# Designing a Minibinder for a DUF2087 Domain-Containing Protein

The target is a DUF2087 domain-containing protein from Cohnella.

Target sequence: MNKFEERFPVTDRERSDLIQRFFPKGPDGPLSHIPKKEKRKLVVLRHLADTFEPGKRYTEKEVNEALKARFEDHATLRRNLIDYRFMDREPNGSHYWLRTTDAAERGEPERG

Starting binder sequence: GLSPEERIETREKAIEALEDIVELSEDLREMLKSGKSSEDAIKRKIRQIKMKVDEFISLVKALQ

In silico complex, binder last:
């Protein structure tokens, strides 16, 4: 869970309800639209981010193809995934990957 | 028929769909005011609104 998600705690019931609302053809289907309210947007973005493999590096094209299957405006989704710290990228935009945690950024030790 | 609990849930979902219609309509208004959105982007937003209106209608019918 990243620092944005920590500010908007959500129960499993709320998450399930939001996923049904914004993915009306099923959780693996298309997104109806990007929510404006932060809590809802974060739930949607987390759900989409979880479809990418941890530790894998993606080209921009690969990310676009994955997101295009979910929403026509895949560029906005990709930008939001970066802005809300679900994914990271090289400064030149060559490669993208899942962020694993914000704990290191806050100086918190990881537990192994 | 719907149970009392199902009627409450359906009404809540209808209100949520209406909220989504308002949000999407506000987005479309801003896109038109800016003049910077492509024809395709405007068409996509209109389609999103139409889908939510259809969803709203179905929920209201279930309450009748």
């Amino acid at each position: 869970m990243n620092k944005f998600e920590e500010r908007f705690p959500v129960t499993d019931r709320e998450r399930s309800d939001l996923i049904q609302r914004f993915f009306p053809k099923g959780p693996d289907g298309p997104l109806s639209h990007i929510p404006k309210k932060e809590k809802r947007k974060l739930v949607v973005l987390r759900h989409l981010a979880d479809t990418f493999e941890p530790g894998k590096r993606y080209t921009e094209k690969e990310v676009n193809e994955a997101l295009k299957a979910r929403f026509e405006d895949h560029a906005t989704l990709r930008r939001n995934l970066i802005d809300y710290r679900f994914m990271d990228r090289e400064p030149n935009g060559s490669h993208y990957w899942l962020r694993t945690t914000d704990a290191a950024e806050r100086g918190e030790p990881e537990r192994g | 028929g719907l149970s009392p609990e199902e009627r409450i849930e359906t009404r809540e979902k209808a209100i949520e769909a209406l909220e989504d219609i308002v949000e999407l309509s506000e987005d479309l208004r801003e896109m038109l005011k800016s003049g910077k959105s492509s024809e395709d982007a405007i068409k996509r937003k209109i389609r999103q609104i139409k889908m939510k209106v259809d969803e709203f209608i179905s929920l209201v019918k279930a309450l009748q």

Every structure and every binding effect described here is a computational prediction; nothing was measured in a laboratory.

## The acidic face of helix 1

The first variant is E23Q + E26Q, two substitutions on the binder's helix 1. The starting design has no confidently predicted placement on the target, so what Glu23 and Glu26 touch is unknown. Each glutamine keeps roughly the size of glutamate but loses its negative charge. Does that matter here?

Prediction: predicted binding is essentially unchanged, and the starting design remains the running best. The variant has no trustworthy placement either, so no contacts explain the result. It says little about what these charges do in a well-placed binder.

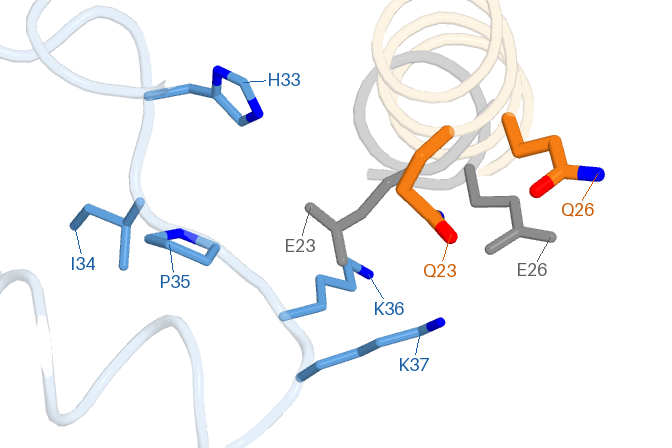
Close-up of E23Q + E26Q, with the old side chains in gray, the new ones in orange and the target's His33, Ile34, Pro35, Lys36 and Lys37 in blue. Dashes in these pictures mark polar contacts in a single prediction; the text counts only contacts that most of the models share.

Next comes E16D + D20S + L24V, again all on helix 1 and again with no reliable contacts for the old residues. One acid gets shorter, another becomes a small neutral serine, and a leucine is trimmed to valine. What should follow?

Prediction: predicted binding is reduced, plainly though not drastically, and the starting design stays the running best. The variant still lacks a confident placement, so the contacts cannot show which of the three substitutions matters.

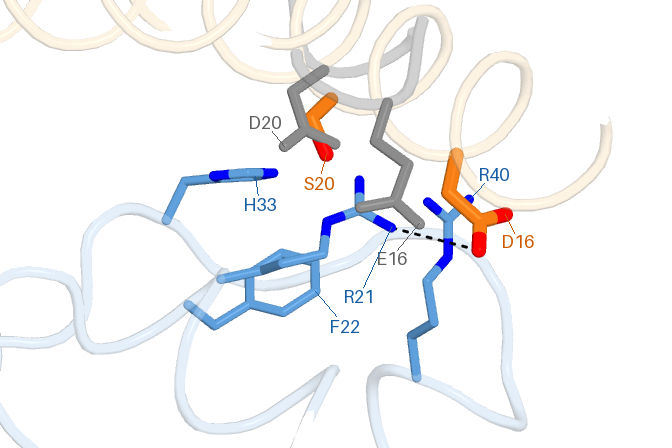
Close-up of E16D and D20S with the target's Arg21, Phe22, His33 and Arg40.

## Helix 1 and helix 2 together

Now take E19D + R44Y + Q48W. Position 19 is on helix 1; positions 44 and 48 are on helix 2. The old residues' contacts are still unknown. The variant shortens an acid and puts two aromatic side chains on helix 2. How does it compare with the starting design?

Prediction: predicted binding is greatly improved, and this variant becomes the running best, with all three substitutions carried forward. The binder now has a confident placement. Trp48 lies against the target's Pro24, Lys25, Pro30 and Ser32, Tyr44 rests on Pro30, and Asp19 only grazes Arg21. Broad aromatic rings probably suit this proline-containing surface, but the three changes arrive together, so none can claim the gain alone.

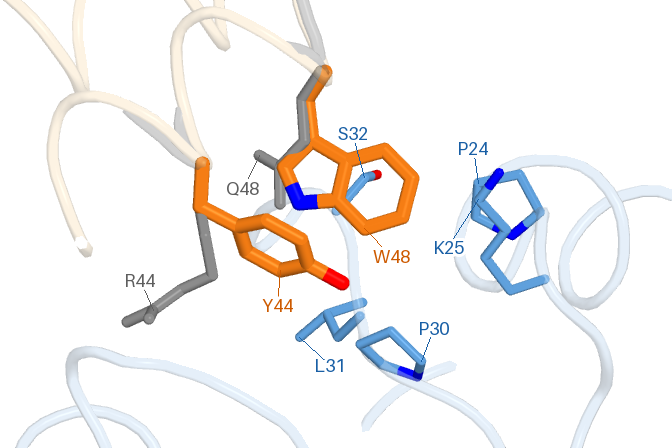
Close-up of R44Y and Q48W, with the old binder laid onto the new pose, beside the target's Pro24, Lys25, Pro30, Leu31 and Ser32.

With a placed binder, helix 1 can be read properly. Glu23 packs against the target's His33 and Lys36, and its side chain hydrogen-bonds to His33 and to the backbone of Lys36. Leu24 also packs on His33, while Met31 makes slight contact with Glu72. What does E23S + L24M + M31K do?

Prediction: a large loss, with predicted binding greatly reduced and the running best kept. Ser23 just grazes His33 and Lys36, and its hydrogen bonds are gone. Met24 still packs on His33, and Lys31 touches Glu72 no more than Met31 did. The likeliest reason is that serine is too short and lacks glutamate's charge, though the other two substitutions may contribute.

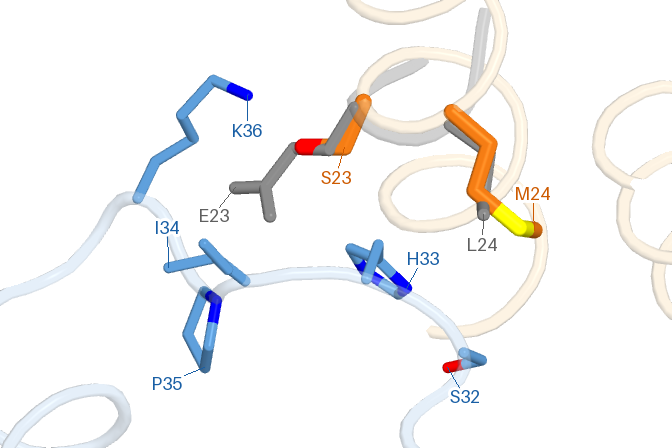
Close-up of E23S and L24M with the target's Ser32, His33, Ile34, Pro35 and Lys36.

The next variant, E16Q + D27Y + Y44F, reaches both helices. Glu16 packs on the target's Arg21, forms a salt bridge with it, and hydrogen-bonds to it through its own backbone. Asp27 forms a salt bridge with Lys36, and Tyr44 packs on Pro30. Can the neutral and aromatic replacements hold on?

Prediction: predicted binding is greatly reduced, so none of the three is kept. Gln16 still packs on Arg21, but without the salt bridge. Tyr27 merely brushes Asp73, and Phe44 has no steady target contact. Binder Glu26 does gain a salt bridge with Lys36. Losing two negative charges that face basic target residues probably costs more than that gain returns.

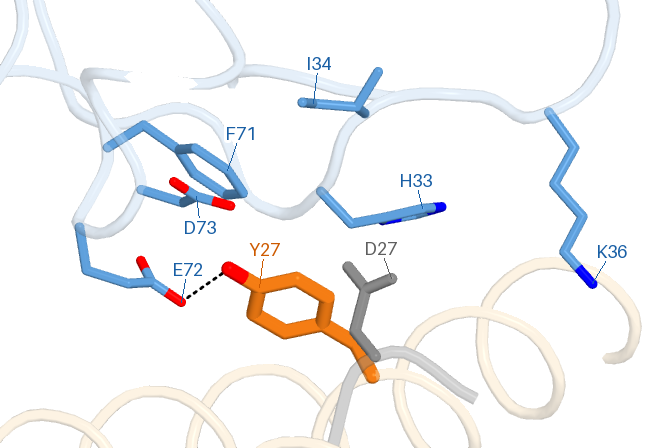
Close-up of D27Y with the target's His33, Ile34, Lys36, Phe71, Glu72 and Asp73.

What if the variant is E16G + E26R + W48Q? In the running best, Glu16 has the Arg21 contacts just described, Glu26 lightly touches the target's Lys36, and Trp48 covers Pro24, Lys25, Pro30 and Ser32.

Prediction: the confident placement disappears and predicted binding is greatly reduced; the running best stands. No new contacts can be read. A plausible reason is combined damage: glycine has no side chain to offer Arg21, arginine brings positive charge towards Lys36, and glutamine lacks tryptophan's broad ring. The variant cannot separate these effects.

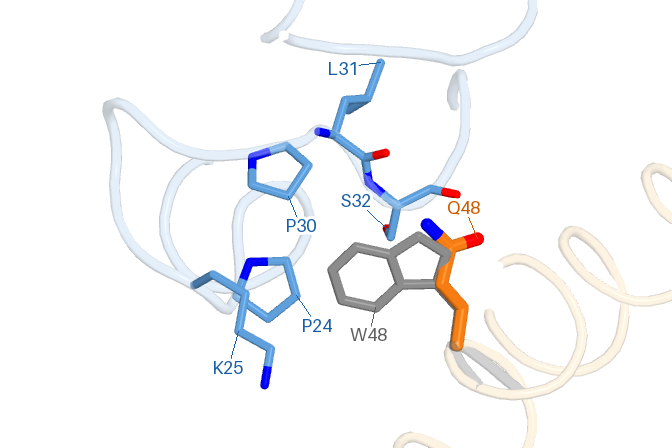
Close-up of W48Q, with the variant laid onto the earlier design's pose, beside the target's Pro24, Lys25, Pro30, Leu31 and Ser32.

## The loop between the helices

Attention turns to S37Y + Y44R. Ser37 sits in the binder's loop and has no steady target contact; Tyr44, on helix 2, packs on the target's Pro30. The second substitution restores the arginine of the starting design. Is the exchange worthwhile?

Prediction: predicted binding is improved, by a plain margin, and both substitutions enter the running best. Tyr37 packs on the target's Glu72 and Asp73, and Met31 now packs on Glu72 too. Arg44 makes only slight contact with Glu72, and Asp27 loses its salt bridge with Lys36. Tyrosine's larger surface probably lets the loop reach the target where serine could not, though the effect of Y44R is not separated.

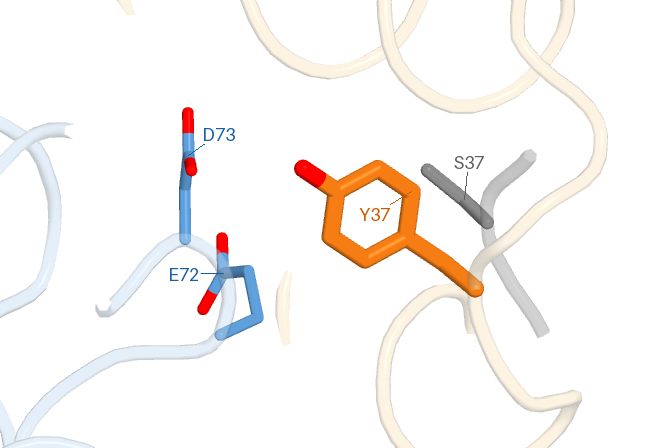
Close-up of S37Y with the target's Glu72 and Asp73.

Since Tyr37 lies beside two acids, would a positive charge serve better? The variant is Y37R + K45S. Lys45, on helix 2, uses its side chain to hydrogen-bond to the backbone of the target's Ser32 and to form a salt bridge with Glu72.

Prediction: no, predicted binding is reduced, and the running best keeps Tyr37 and Lys45. Arg37 does pack on Asp73 and form a salt bridge with it, and Asp27 regains its bridge to Lys36. But Ser45 has no steady contact, while Leu24 loses Ser32 and Met31 loses Glu72. Removing the lysine's charge and reach is a likely part of the cost, though Y37R may share it.

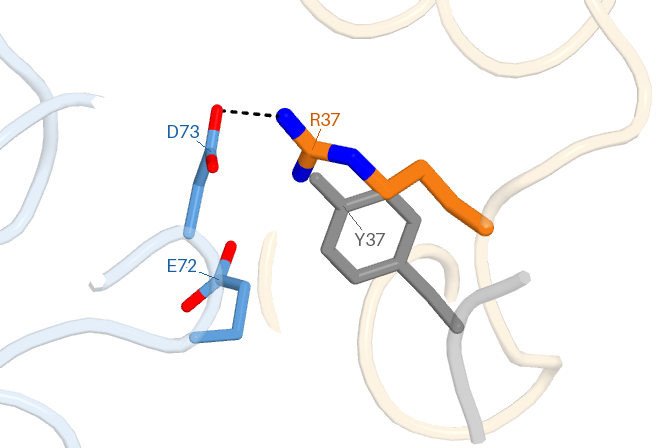
Close-up of Y37R with the target's Glu72 and Asp73.

Consider Y37S + K52S. Tyr37 has the contacts with Glu72 and Asp73, while Lys52, on helix 2, sits close to the target's Arg21, a pairing of like charges. Could removing that repulsion offset the loss of the tyrosine?

Prediction: apparently not. Predicted binding is greatly reduced, the confident placement is lost, and the running best is unchanged. Losing tyrosine's contact surface may contribute, but with no reliable contacts to inspect, the size of the drop remains unexplained.

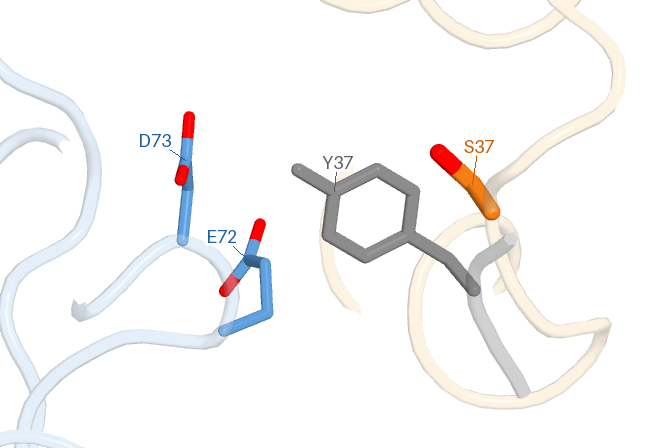
Close-up of Y37S with the target's Glu72 and Asp73.

The loop is tested once more in L24S + Y37K. Leu24 packs on the target's Ser32 and His33, and Tyr37 on Glu72 and Asp73. Is a small polar residue on helix 1 tolerated alongside a lysine in the loop?

Prediction: this variant has no confident placement, and its predicted binding is greatly reduced. The running best holds. Serine offers much less nonpolar surface than leucine, which probably hurts, but the role of Y37K cannot be separated.

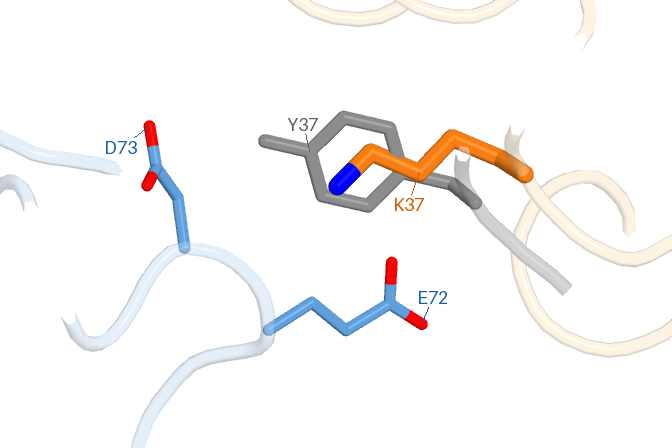
Close-up of Y37K with the target's Glu72 and Asp73.

## The middle of helix 1 and its neighbours

Glu23 hydrogen-bonds to the target's His33 and to the backbone of Lys36, packing on both, and Glu26 forms a salt bridge with Lys36. What does E23F + E26S do to this cluster?

Prediction: predicted binding is greatly reduced and no confident placement survives, so both glutamates stay in the running best. Neither phenylalanine nor serine carries the negative charge that can pair with Lys36, which is a probable reason for the loss.

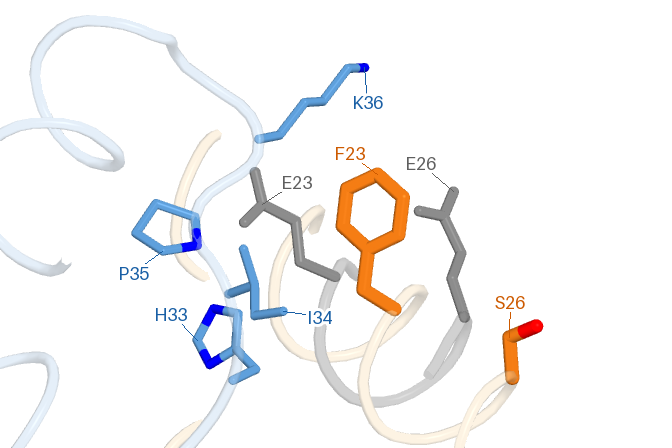
Close-up of E23F + E26S with the target's His33, Ile34, Pro35 and Lys36.

In R11L + D19E + W48Q, the first two substitutions are on helix 1, where neither Arg11 nor Asp19 has a steady target contact. The third replaces Trp48, which packs on Pro24, Lys25, Pro30 and Ser32. Can new polar contacts make up for the ring?

Prediction: the new contacts look attractive, yet predicted binding is greatly reduced and the running best stays. Glu19 forms salt bridges with the target's Arg21, Lys37 and Arg40; Asp27 bridges to Lys36 and Arg44 to Glu72. Gln48 hydrogen-bonds to the backbone of Ser32. Meanwhile Leu24 loses Ser32, and both Met31 and Tyr37 lose Glu72. The added charge pairs probably do not replace the lost packing.

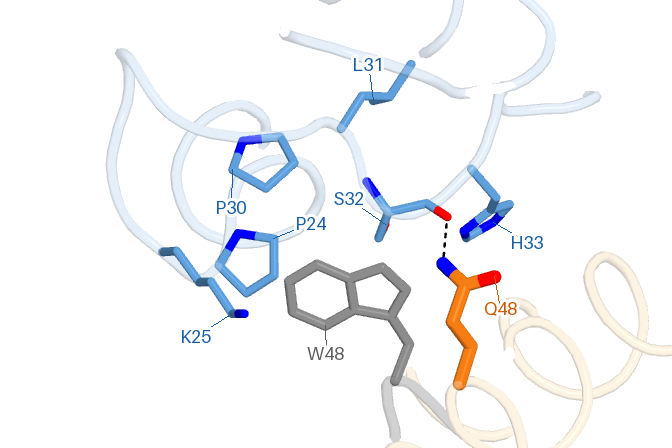
Close-up of W48Q with the target's Pro24, Lys25, Pro30, Leu31, Ser32 and His33.

## Helix 2 and the ends of the interface

A41R + M51R adds two positive charges to helix 2. Ala41 lightly touches the target's Glu72, and Met51 lightly touches Pro24 and Lys25. Do the arginines help?

Prediction: predicted binding is reduced, and neither is adopted. Arg41 packs on Glu72, Arg44 gains a salt bridge with that same acid, and Lys52 is no longer close to Arg21. Arg51, however, sits near Lys25, and this like-charge pairing is a reasonable suspect for the loss.

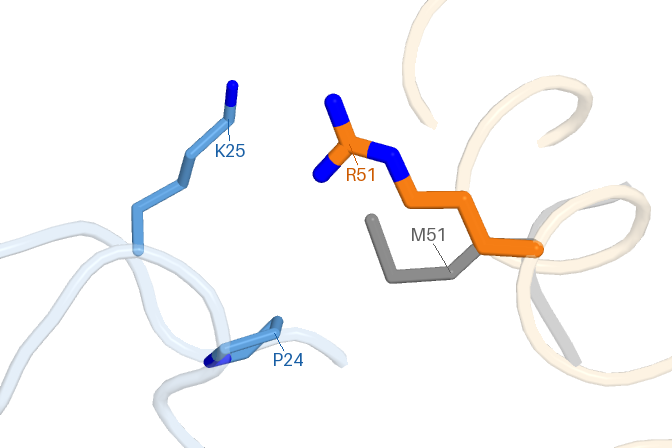
Close-up of M51R with the target's Pro24 and Lys25.

Back on helix 1, the variant T10V + E16K + D20E changes one residue without steady contact, Thr10, and two that matter to Arg21. Glu16 packs on Arg21 and forms a salt bridge with it; Asp20 also bridges to Arg21 and packs on His33. What happens when one acid becomes a base and the other grows longer?

Prediction: predicted binding is greatly reduced, the placement is no longer confident, and the running best is kept. Lys16 would set positive charge against positive Arg21, a likely contributor. Whether D20E does harm is not isolated.

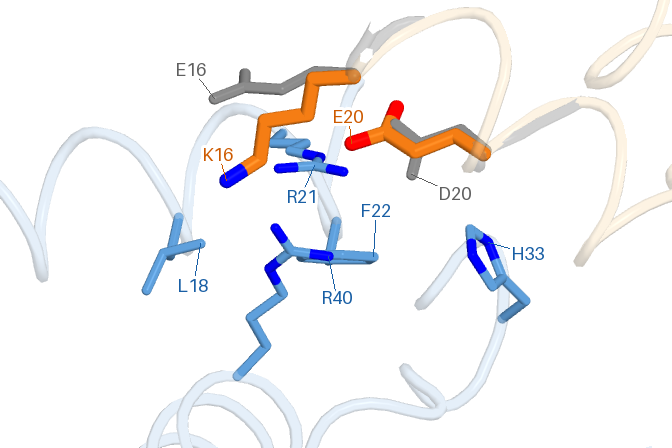
Close-up of E16K and D20E, with the variant laid onto the earlier design's pose, beside the target's Leu18, Arg21, Phe22, His33 and Arg40.

Might a flexible nonpolar side chain stand in for Trp48, with an acid nearby to attract Lys25? That is W48M + M51D. Trp48 packs on Pro24, Lys25, Pro30 and Ser32; Met51 makes slight contact with the first two.

Prediction: predicted binding is greatly reduced, leaving the running best in place. Met48 packs only on Ser32, and Asp51 finds no steady contact. Met31 loses Glu72, as does the Lys45 salt bridge. Methionine, narrower than tryptophan, probably covers too little of the surface.

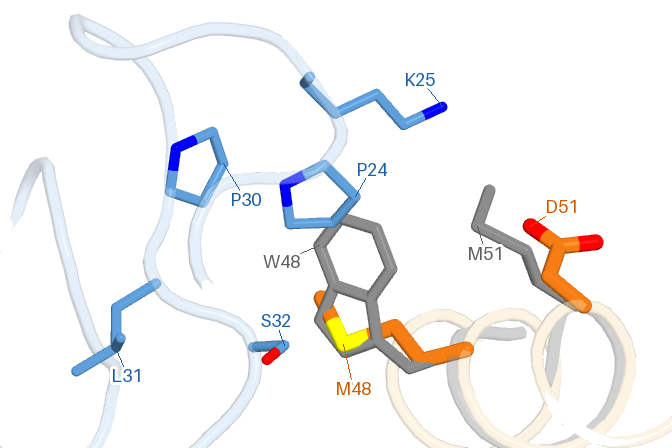
Close-up of W48M + M51D with the target's Pro24, Lys25, Pro30, Leu31 and Ser32.

The variant E16Y + M31L + Y37S touches both helix 1 and the loop. Glu16 packs on and bridges to Arg21, Met31 packs on Glu72, and Tyr37 packs on Glu72 and Asp73. How much of this survives?

Prediction: some does, but predicted binding is reduced and the running best remains. Tyr16 still packs on Arg21, without a salt bridge. Leu31 and Ser37 have no steady contact, though Asp27 regains its bridge to Lys36. Lost charge pairing and lost contact near Glu72 are both plausible causes.

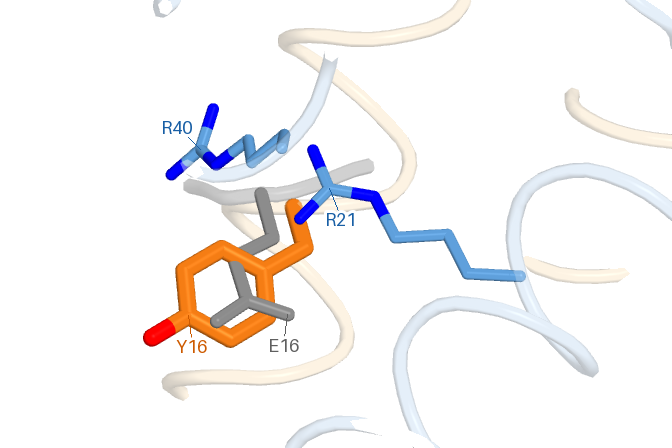
Close-up of E16Y with the target's Arg21 and Arg40.

Finally, L24F + R44Q. Leu24 packs on the target's Ser32 and His33; Arg44 only grazes Glu72. Is a larger aromatic ring welcome at position 24?

Prediction: it does not appear to be. Predicted binding is greatly reduced, confident placement is lost, and neither substitution is kept. Phenylalanine may be too bulky for this spot, but the contacts cannot confirm it, and R44Q is changed as well.

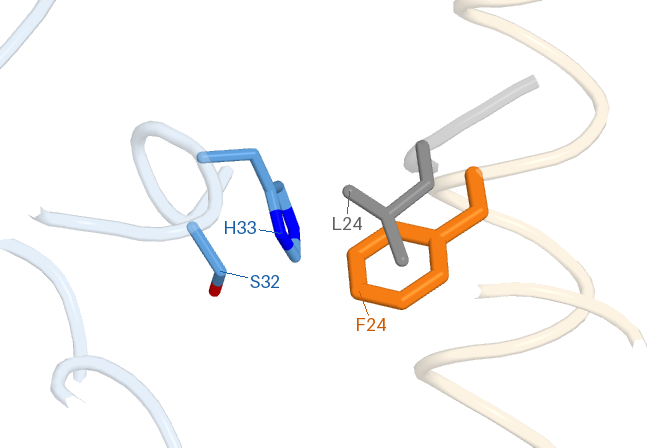
Close-up of L24F with the target's Ser32 and His33.

## The whole interface

The overall best is the S37Y + Y44R variant. Relative to the starting design it carries E19D + S37Y + Q48W, with Arg44 back in place, and its predicted binding is greatly improved.

Final binder sequence: GLSPEERIETREKAIEALDDIVELSEDLREMLKSGKYSEDAIKRKIRWIKMKVDEFISLVKALQ

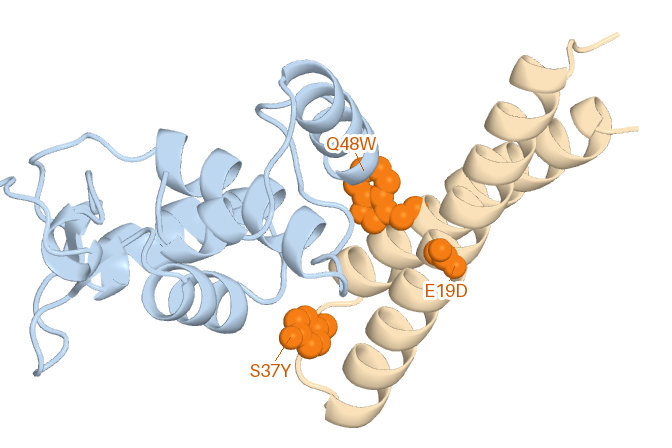
The whole final complex, with the target in pale blue, the binder in pale orange and the side chains that differ from the start shown as orange spheres.

## What this target wants from a binder

The predictions favor acids along helix 1 facing the target's basic residues: Glu16 and Asp20 towards Arg21, and Glu23 and Glu26 towards His33 and Lys36. In the placed binder, every variant that replaces one of these is predicted to bind less well, though always with other changes present. Lysine at 16 and arginine at 26 look especially unsuitable on charge grounds.

Between those acids, position 24 favors leucine. Variants with valine, methionine, serine or phenylalanine all fare worse, although none tests that change alone.

On helix 2, position 48 favors a broad aromatic side chain. Tryptophan arrives with the largest gain, and variants with glutamine or methionine there are greatly reduced. Lys45 suits its place between the backbone of Ser32 and the acid Glu72. Position 51 is better without added positive charge near Lys25, and an acid there finds no contact.

In the loop, position 37 favors tyrosine against Glu72 and Asp73. Serine, lysine and arginine all appear in weaker variants, even though arginine forms a salt bridge.

Some doubts remain. Asp27 lies near Glu72 and Lys52 near Arg21, both like-charge pairings, yet the one variant that removes Lys52 also loses Tyr37 and fares much worse. The broader lesson is that a new salt bridge does not guarantee better predicted binding: the predictions favor keeping the aromatic and nonpolar packing while matching charge around it.